Mutating a nanobody against a bacterial SnoaL-like protein

The starting design is a 124-residue nanobody (VHH) directed at a bacterial SnoaL-like domain-containing protein. Every structure and binding effect described here is predicted by computer, not measured. Residues are numbered sequentially along each chain, without an antibody numbering scheme.

Target sequence: MKKVLVALFGLVAFYHAHVAADDFDYDAFVKAYYQAQVATQQPDATKEDLEHYLSFLTEDVGNQHFPNAPDDSREPDGKALMRKGMTHYLGGHTEYKAELMSYEVGYNAVVIKHKFSASGKRADGSEFSYAKTALDVLELEAGKVSVIRRYSK

Starting nanobody: QVQLVESGGGLVQTGDSLRLSCAASGRTFSTYVMGWFRQAPGKERELVAAISWNGGYTYYADFAKGRFTISRDNAKNMLYLRMSSLKPEDTAVYYCAANEFGAGITKRGSYEYWGQGTQVTVSS

Backbone model:
Amino acid sequence: MKKVLVALFGLVAFYHAHVAADDFDYDAFVKAYYQAQVATQQPDATKEDLEHYLSFLTEDVGNQHFPNAPDDSREPDGKALMRKGMTHYLGGHTEYKAELMSYEVGYNAVVIKHKFSASGKRADGSEFSYAKTALDVLELEAGKVSVIRRYSK
Amino acid sequence: QVQLVESGGGLVQTGDSLRLSCAASGRTFSTYVMGWFRQAPGKERELVAAISWNGGYTYYADFAKGRFTISRDNAKNMLYLRMSSLKPEDTAVYYCAANEFGAGITKRGSYEYWGQGTQVTVSS
Repeated sequence: MKKVLVALFGLVAFYHAHVAADDFDYDAFVKAYYQAQVATQQPDATKEDLEHYLSFLTEDVGNQHFPNAPDDSREPDGKALMRKGMTHYLGGHTEYKAELMSYEVGYNAVVIKHKFSASGKRADGSEFSYAKTALDVLELEAGKVSVIRRYSK
Repeated sequence: QVQLVESGGGLVQTGDSLRLSCAASGRTFSTYVMGWFRQAPGKERELVAAISWNGGYTYYADFAKGRFTISRDNAKNMLYLRMSSLKPEDTAVYYCAANEFGAGITKRGSYEYWGQGTQVTVSS
């Protein structure tokens, strides 16, 4: 079930650290994160929208998409690689619809179940469309996403 | 729904500093992208600065870079714009605005909620 906020008294140092960690607003984080991600997929998405989304990630973020991209390693250029890839596709959709279905949070982890559908045109002018349901599993480090694991069908 | 009220405008001299405040009502302030816009007489309303939900990302128009600082205090539901080295061309009505969905963060049309504005006048 949902985490329980525990007010800890300052009797031991690790209790004080636990109180500080419990200040993180996971519900606000999930809403802000997911909306920023969806913004990058819109037909009129801008580079500023992309930089806003990337600001949620550590510089060395791992980015896994199972099964075709199974590597979740954190590398020094992880965010830079994401920027390059996402910049290439920015504005490529003619339509993008998204729904956040449910999420679970706590212990520096976030699990988001969502679905999305998209259409657009490839560089050669051919059209595409798709619809997917996905589970995004996020690890957090100091309030930023350090690893993304996406599972979709 | 969000209601926004700006304050802190006034008449100042070239070179002065001024801090604008925006009080937000609404429990979802902490998830919104917030922006400051301005409108000078005879000109279109233009973005000054924008800030992400927790302050981790900021955007500044070219004229604001190095002189203006946007910030927020989510515990108090407050948005701020600190303006320094003010110039006569900064004379405008300044508006606080909220972008609930976080898309088009530099686009005026993506901001759904607006304050009434506060006048800033910078004299020579």

The nanobody sits on a largely helical surface. In CDR1, T31 rests on target A28 and K31. In CDR2, W53 lies against target A28, F29, A32 and F56, Y57 covers target E51, H52 and S55, and Y59 meets target E48. In CDR3, A103 touches target A39, I105 and T106 lean on target E48, and the backbone of G104 and I105 hydrogen-bonds to target D49. Nanobody K107 forms a salt bridge with target D44 and a hydrogen bond to its backbone.

Each variant is made from, and compared with, the best design so far, called the incumbent. All mutations are in the nanobody.

The first variant changes Y to W at position 57, over target E51, H52 and S55, and K to P at position 107, the partner of target D44. The result is a large predicted loss, with no reliable docking arrangement. Proline removes the positive charge and constrains the loop, a plausible cause, though the two mutations are not separated here.

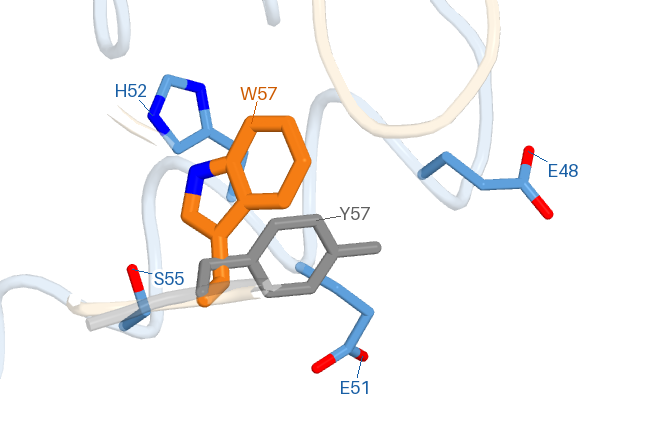
Y to W at position 57, overlaid on the earlier pose by target E48, E51, H52 and S55, with the old side chain gray, the new one orange and target residues blue. Throughout, dashed lines are the polar contacts of just the one model drawn; the text counts only contacts that most of the models share.

Next comes F to L at position 101, where the CDR3 phenylalanine only grazes target Q35. Predicted affinity is essentially unchanged, and the starting design stays. Leucine grazes Q35 too, suggesting that the phenyl ring contributes little.

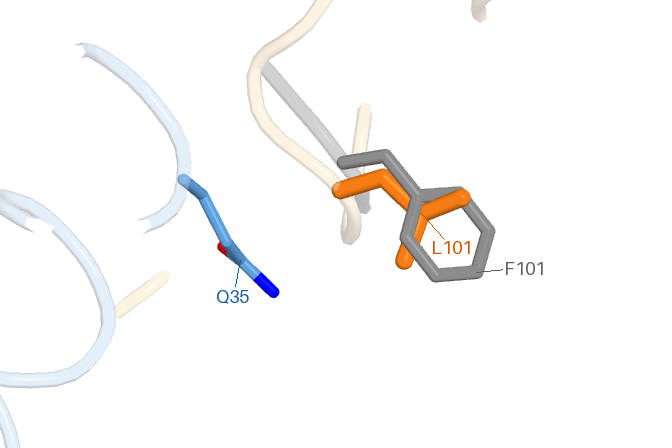
F to L at position 101, beside target Q35.

The same lightly touching residue is then changed from F to H at position 101. This brings a predicted gain, and the variant becomes the incumbent. Histidine still only brushes target Q35, so the contacts do not explain the result, although a more polar ring may suit this peripheral spot.

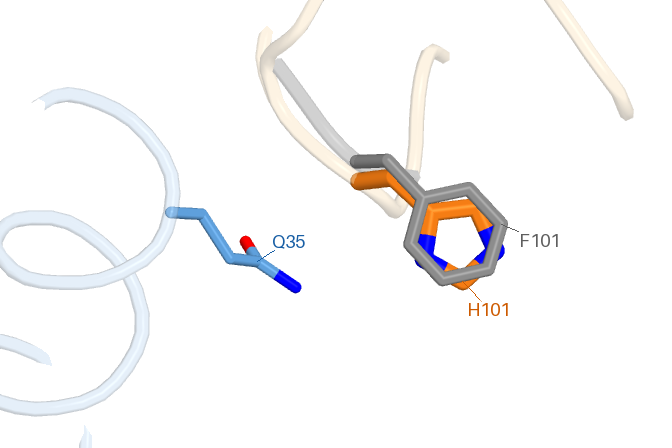
F to H at position 101, beside target Q35.

Another variant combines S to K at position 52, which skims target H52, with G to Y at position 102, which skims target Q35, A39 and H52. It is far inferior by the score and has no dependable pose. Both mutations put large side chains where small residues lie close to the target, so crowding at either is possible.

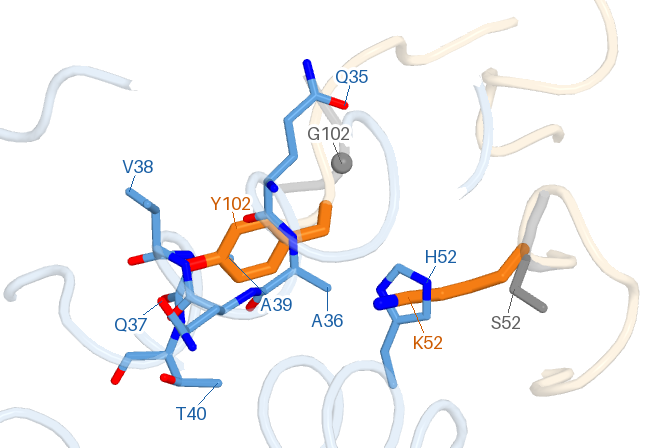
G to Y at position 102 and S to K at position 52, overlaid on the earlier pose by target Q35 through T40 and H52.

The following pair is T to S at position 31, which rests on target A28, and G to S at position 102, again near target Q35, A39 and H52. Predicted affinity is higher, and both serines are carried forward. S31 keeps the A28 contact, S102 settles against Q35, and nanobody W53 now reaches target F24. These small size changes may let the loops seat more closely, but neither can be credited alone.

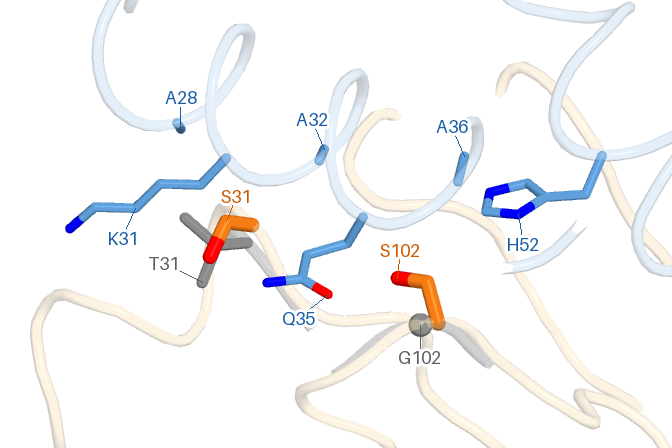
G to S at position 102 and T to S at position 31, with target A28, K31, A32, Q35, A36 and H52.

Changing S to L at position 31 replaces the serine lying on target A28. The variant is inferior by the score and is dropped. Leucine still meets A28, but nanobody W53 loses target F24. The extra bulk may shift the neighboring tryptophan's fit, showing how a mutation can keep its own contact while costing another.

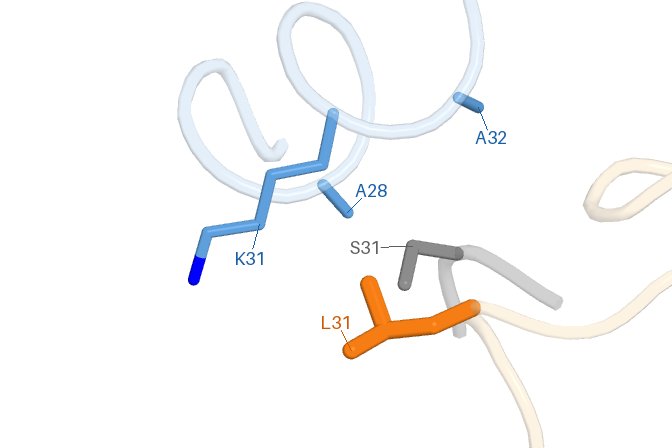
S to L at position 31, near target A28, K31 and A32.

In CDR3, S to M at position 102, against target Q35, is combined with K to F at position 107, the link to target D44. A large predicted loss follows, and the model cannot place the nanobody with confidence. Methionine may crowd the helix, and phenylalanine cannot form the salt bridge. Either could be responsible.

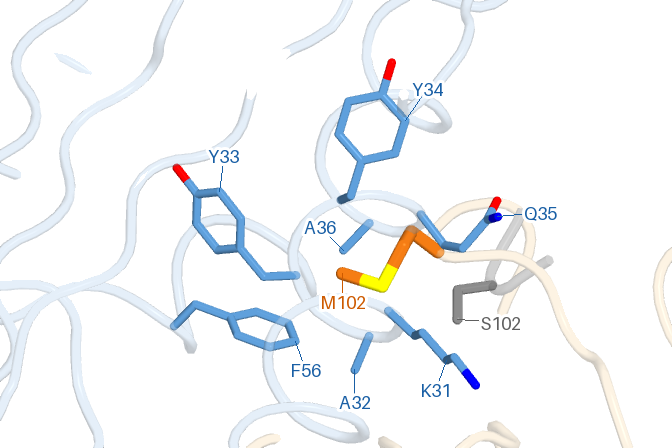
S to M at position 102, overlaid on the earlier pose by target K31 through A36 and F56.

The next mutation is I to Y at position 105. In the incumbent, this isoleucine nestles against target E48 and H52 while its backbone bonds to target D49. Predicted affinity is much lower, with no trustworthy pose. The longer, rigid ring probably cannot fit without displacing the backbone from D49.

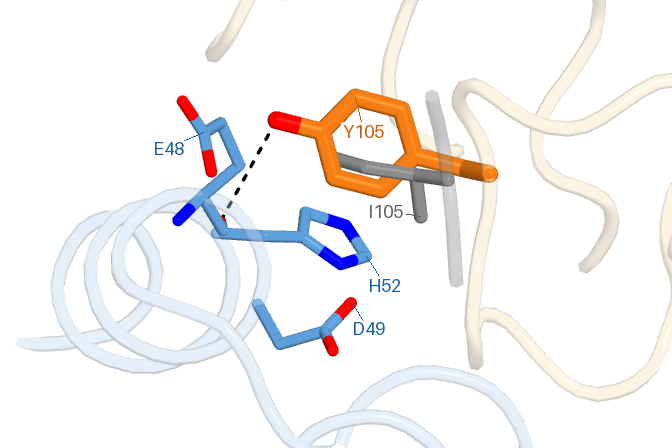
I to Y at position 105, among target E48, D49 and H52.

A further variant pairs T to G at position 28, which brushes target K31, with S to E at position 52, which brushes target H52. By the score it is far inferior. Nanobody G28 has no lasting contact, while E52 presses on and hydrogen-bonds to target H52, and K107 adds a salt bridge to target D49. However, S31 loses target A28, and W53 loses target F24 and A32. The new polar bonds apparently do not make up for the lost packing.

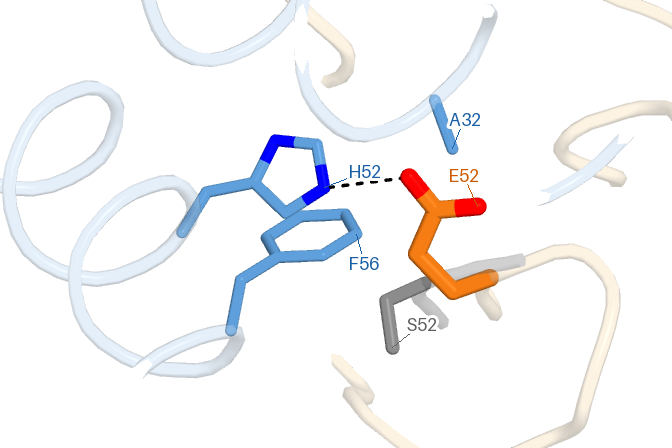
S to E at position 52, with target A32, H52 and F56.

In CDR2, G to A at position 56, barely reaching target S55, accompanies Y to W at position 57, over target E51, H52 and S55. Predicted affinity is about level, so the incumbent stands. A56 makes no consistent contact, and W57 covers H52 and S55 but not E51. Tryptophan's tolerance here points to the proline as the likelier problem in the first variant.

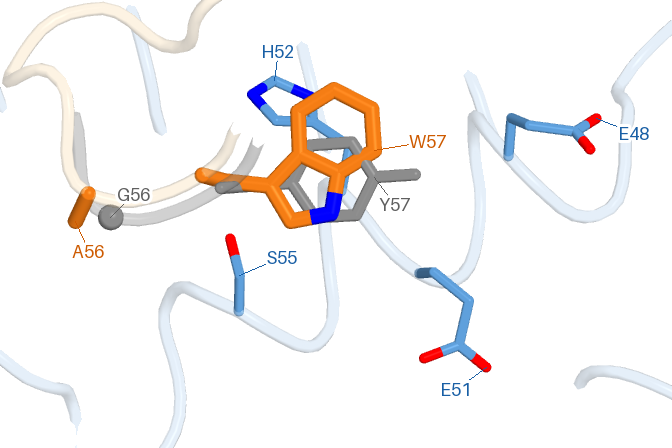
Y to W at position 57 and G to A at position 56, near target E48, E51, H52 and S55.

Then Y to F at position 57, on that same patch, is joined by S to R at position 110, a CDR3 residue with no regular target contact. The pair yields a predicted gain and becomes the incumbent. F57 retains target E51, H52 and S55, so the hydroxyl seems dispensable, and R110 forms a salt bridge with target D44. That bridge is an appealing explanation, though neither mutation is tried alone.

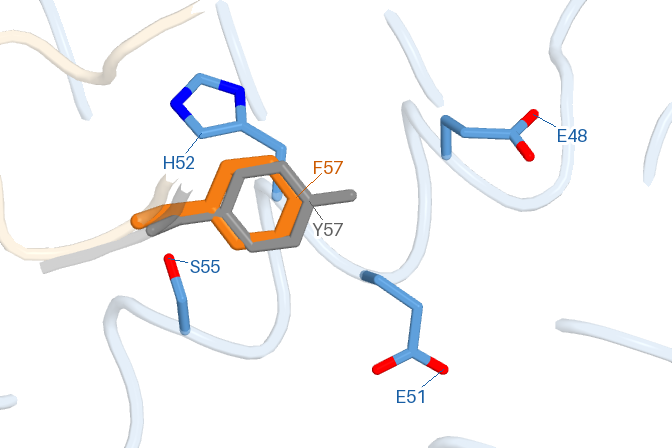
Y to F at position 57, against target E48, E51, H52 and S55.

Changing R to E at position 110 reverses the charge of that partner of target D44. The predicted loss is large, and no convincing pose remains. Glutamate probably repels the aspartate. This suggests that charge matters here, without showing how much arginine adds over serine.

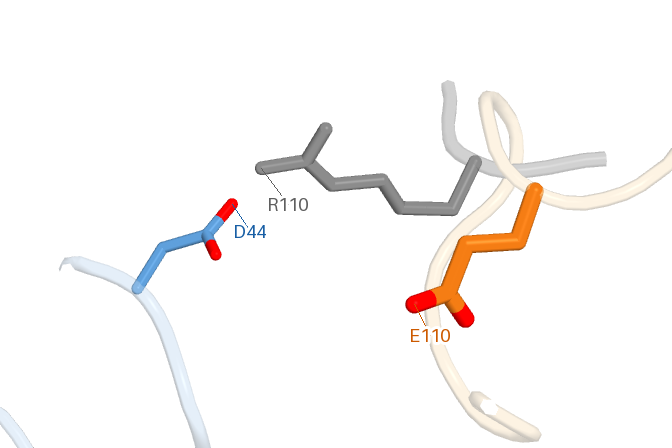
R to E at position 110, beside target D44.

Another pair is S to G at position 31, on target A28, and Y to F at position 59, on target E48. Predicted affinity is lower, and neither is kept. G31 only skims target A28 and A32, while F59 still lies against E48. The thinner packing at position 31 or the missing hydroxyl at position 59 could account for it.

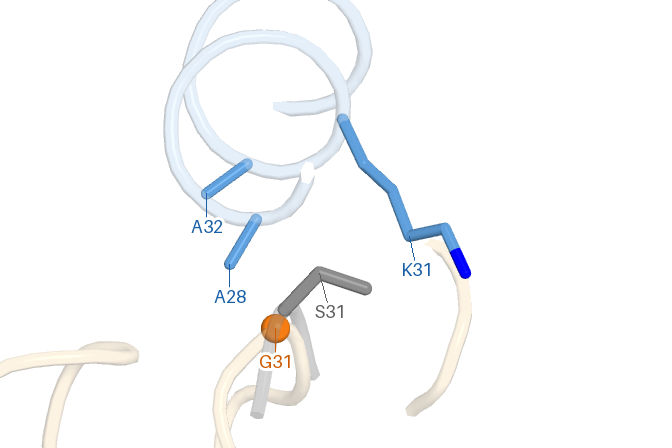
S to G at position 31, near target A28, K31 and A32.

The next variant has S to A at position 31, beside target A28, and F to L at position 57, over target E51, H52 and S55. It shows a large predicted loss and lacks a credible pose. Leucine may be a poor substitute for a flat ring across this helix, but losing the serine hydroxyl could also contribute.

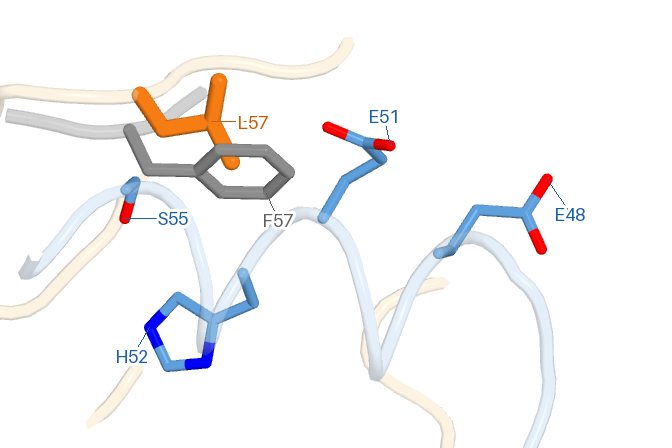
F to L at position 57, by target E48, E51, H52 and S55.

A variant with S to T at position 30, lightly touching target D25 and A28, also carries F to W at position 57, on target E51, H52 and S55. The score is about even, leaving the incumbent in place. Both new residues keep their predecessors' contacts, and nanobody S31 additionally meets target A32. A larger ring again seems to be accommodated without clear benefit.

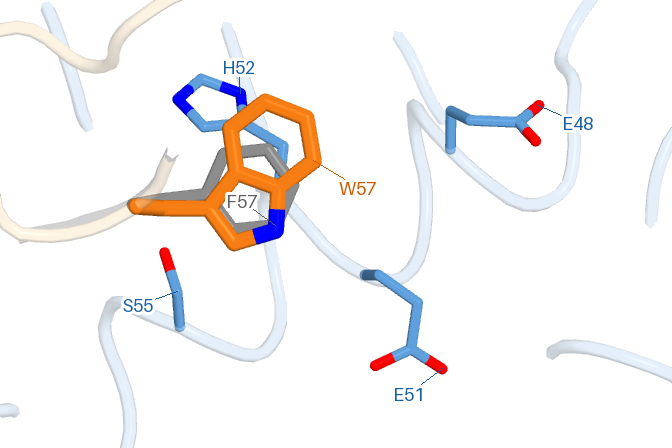
F to W at position 57, by target E48, E51, H52 and S55.

The best design overall carries T to S at position 31, Y to F at position 57, F to H at position 101, G to S at position 102 and S to R at position 110. It is far superior to the start by the score, and its interface is predicted with confidence.

Final nanobody: QVQLVESGGGLVQTGDSLRLSCAASGRTFSSYVMGWFRQAPGKERELVAAISWNGGFTYYADFAKGRFTISRDNAKNMLYLRMSSLKPEDTAVYYCAANEHSAGITKRGRYEYWGQGTQVTVSS

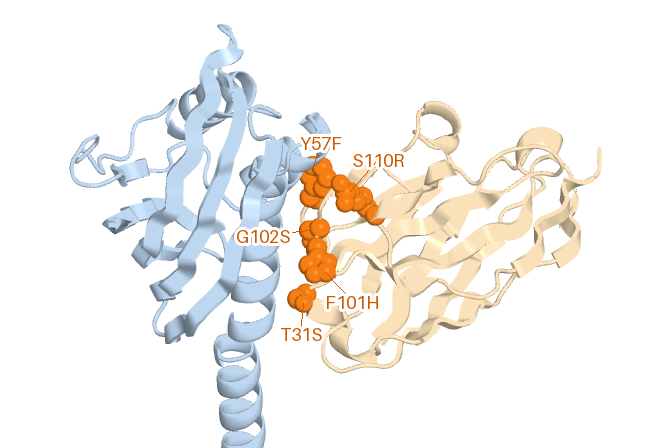
The final complex, with the target pale blue, the nanobody pale orange and side chains that differ from the start as orange spheres.

Against this target, the predictions favor aromatic packing from CDR2 and positive charge from CDR3. Nanobody W53, never mutated here, covers target F24, A28, F29, A32 and F56, while position 57 accepts F, Y or W over target E51, H52 and S55. Nanobody Y59, I105 and T106 lie against target E48, and the backbone at positions 104 and 105 bonds to target D49. K107 and R110 both pair with target D44. Small serines suit positions 31 and 102, facing target A28 and Q35, and histidine is preferred at position 101 for reasons that remain unclear.

The predictions disfavor leucine at position 31, tyrosine at position 105 and negative charge at position 110. With less certainty, because the mutations come in pairs, they also argue against enlarging position 52, adding bulk at position 102, giving up the ring at position 57 or replacing K107. Nanobody R27 remains close to the like charge of target K31, a possible weakness that no variant tests.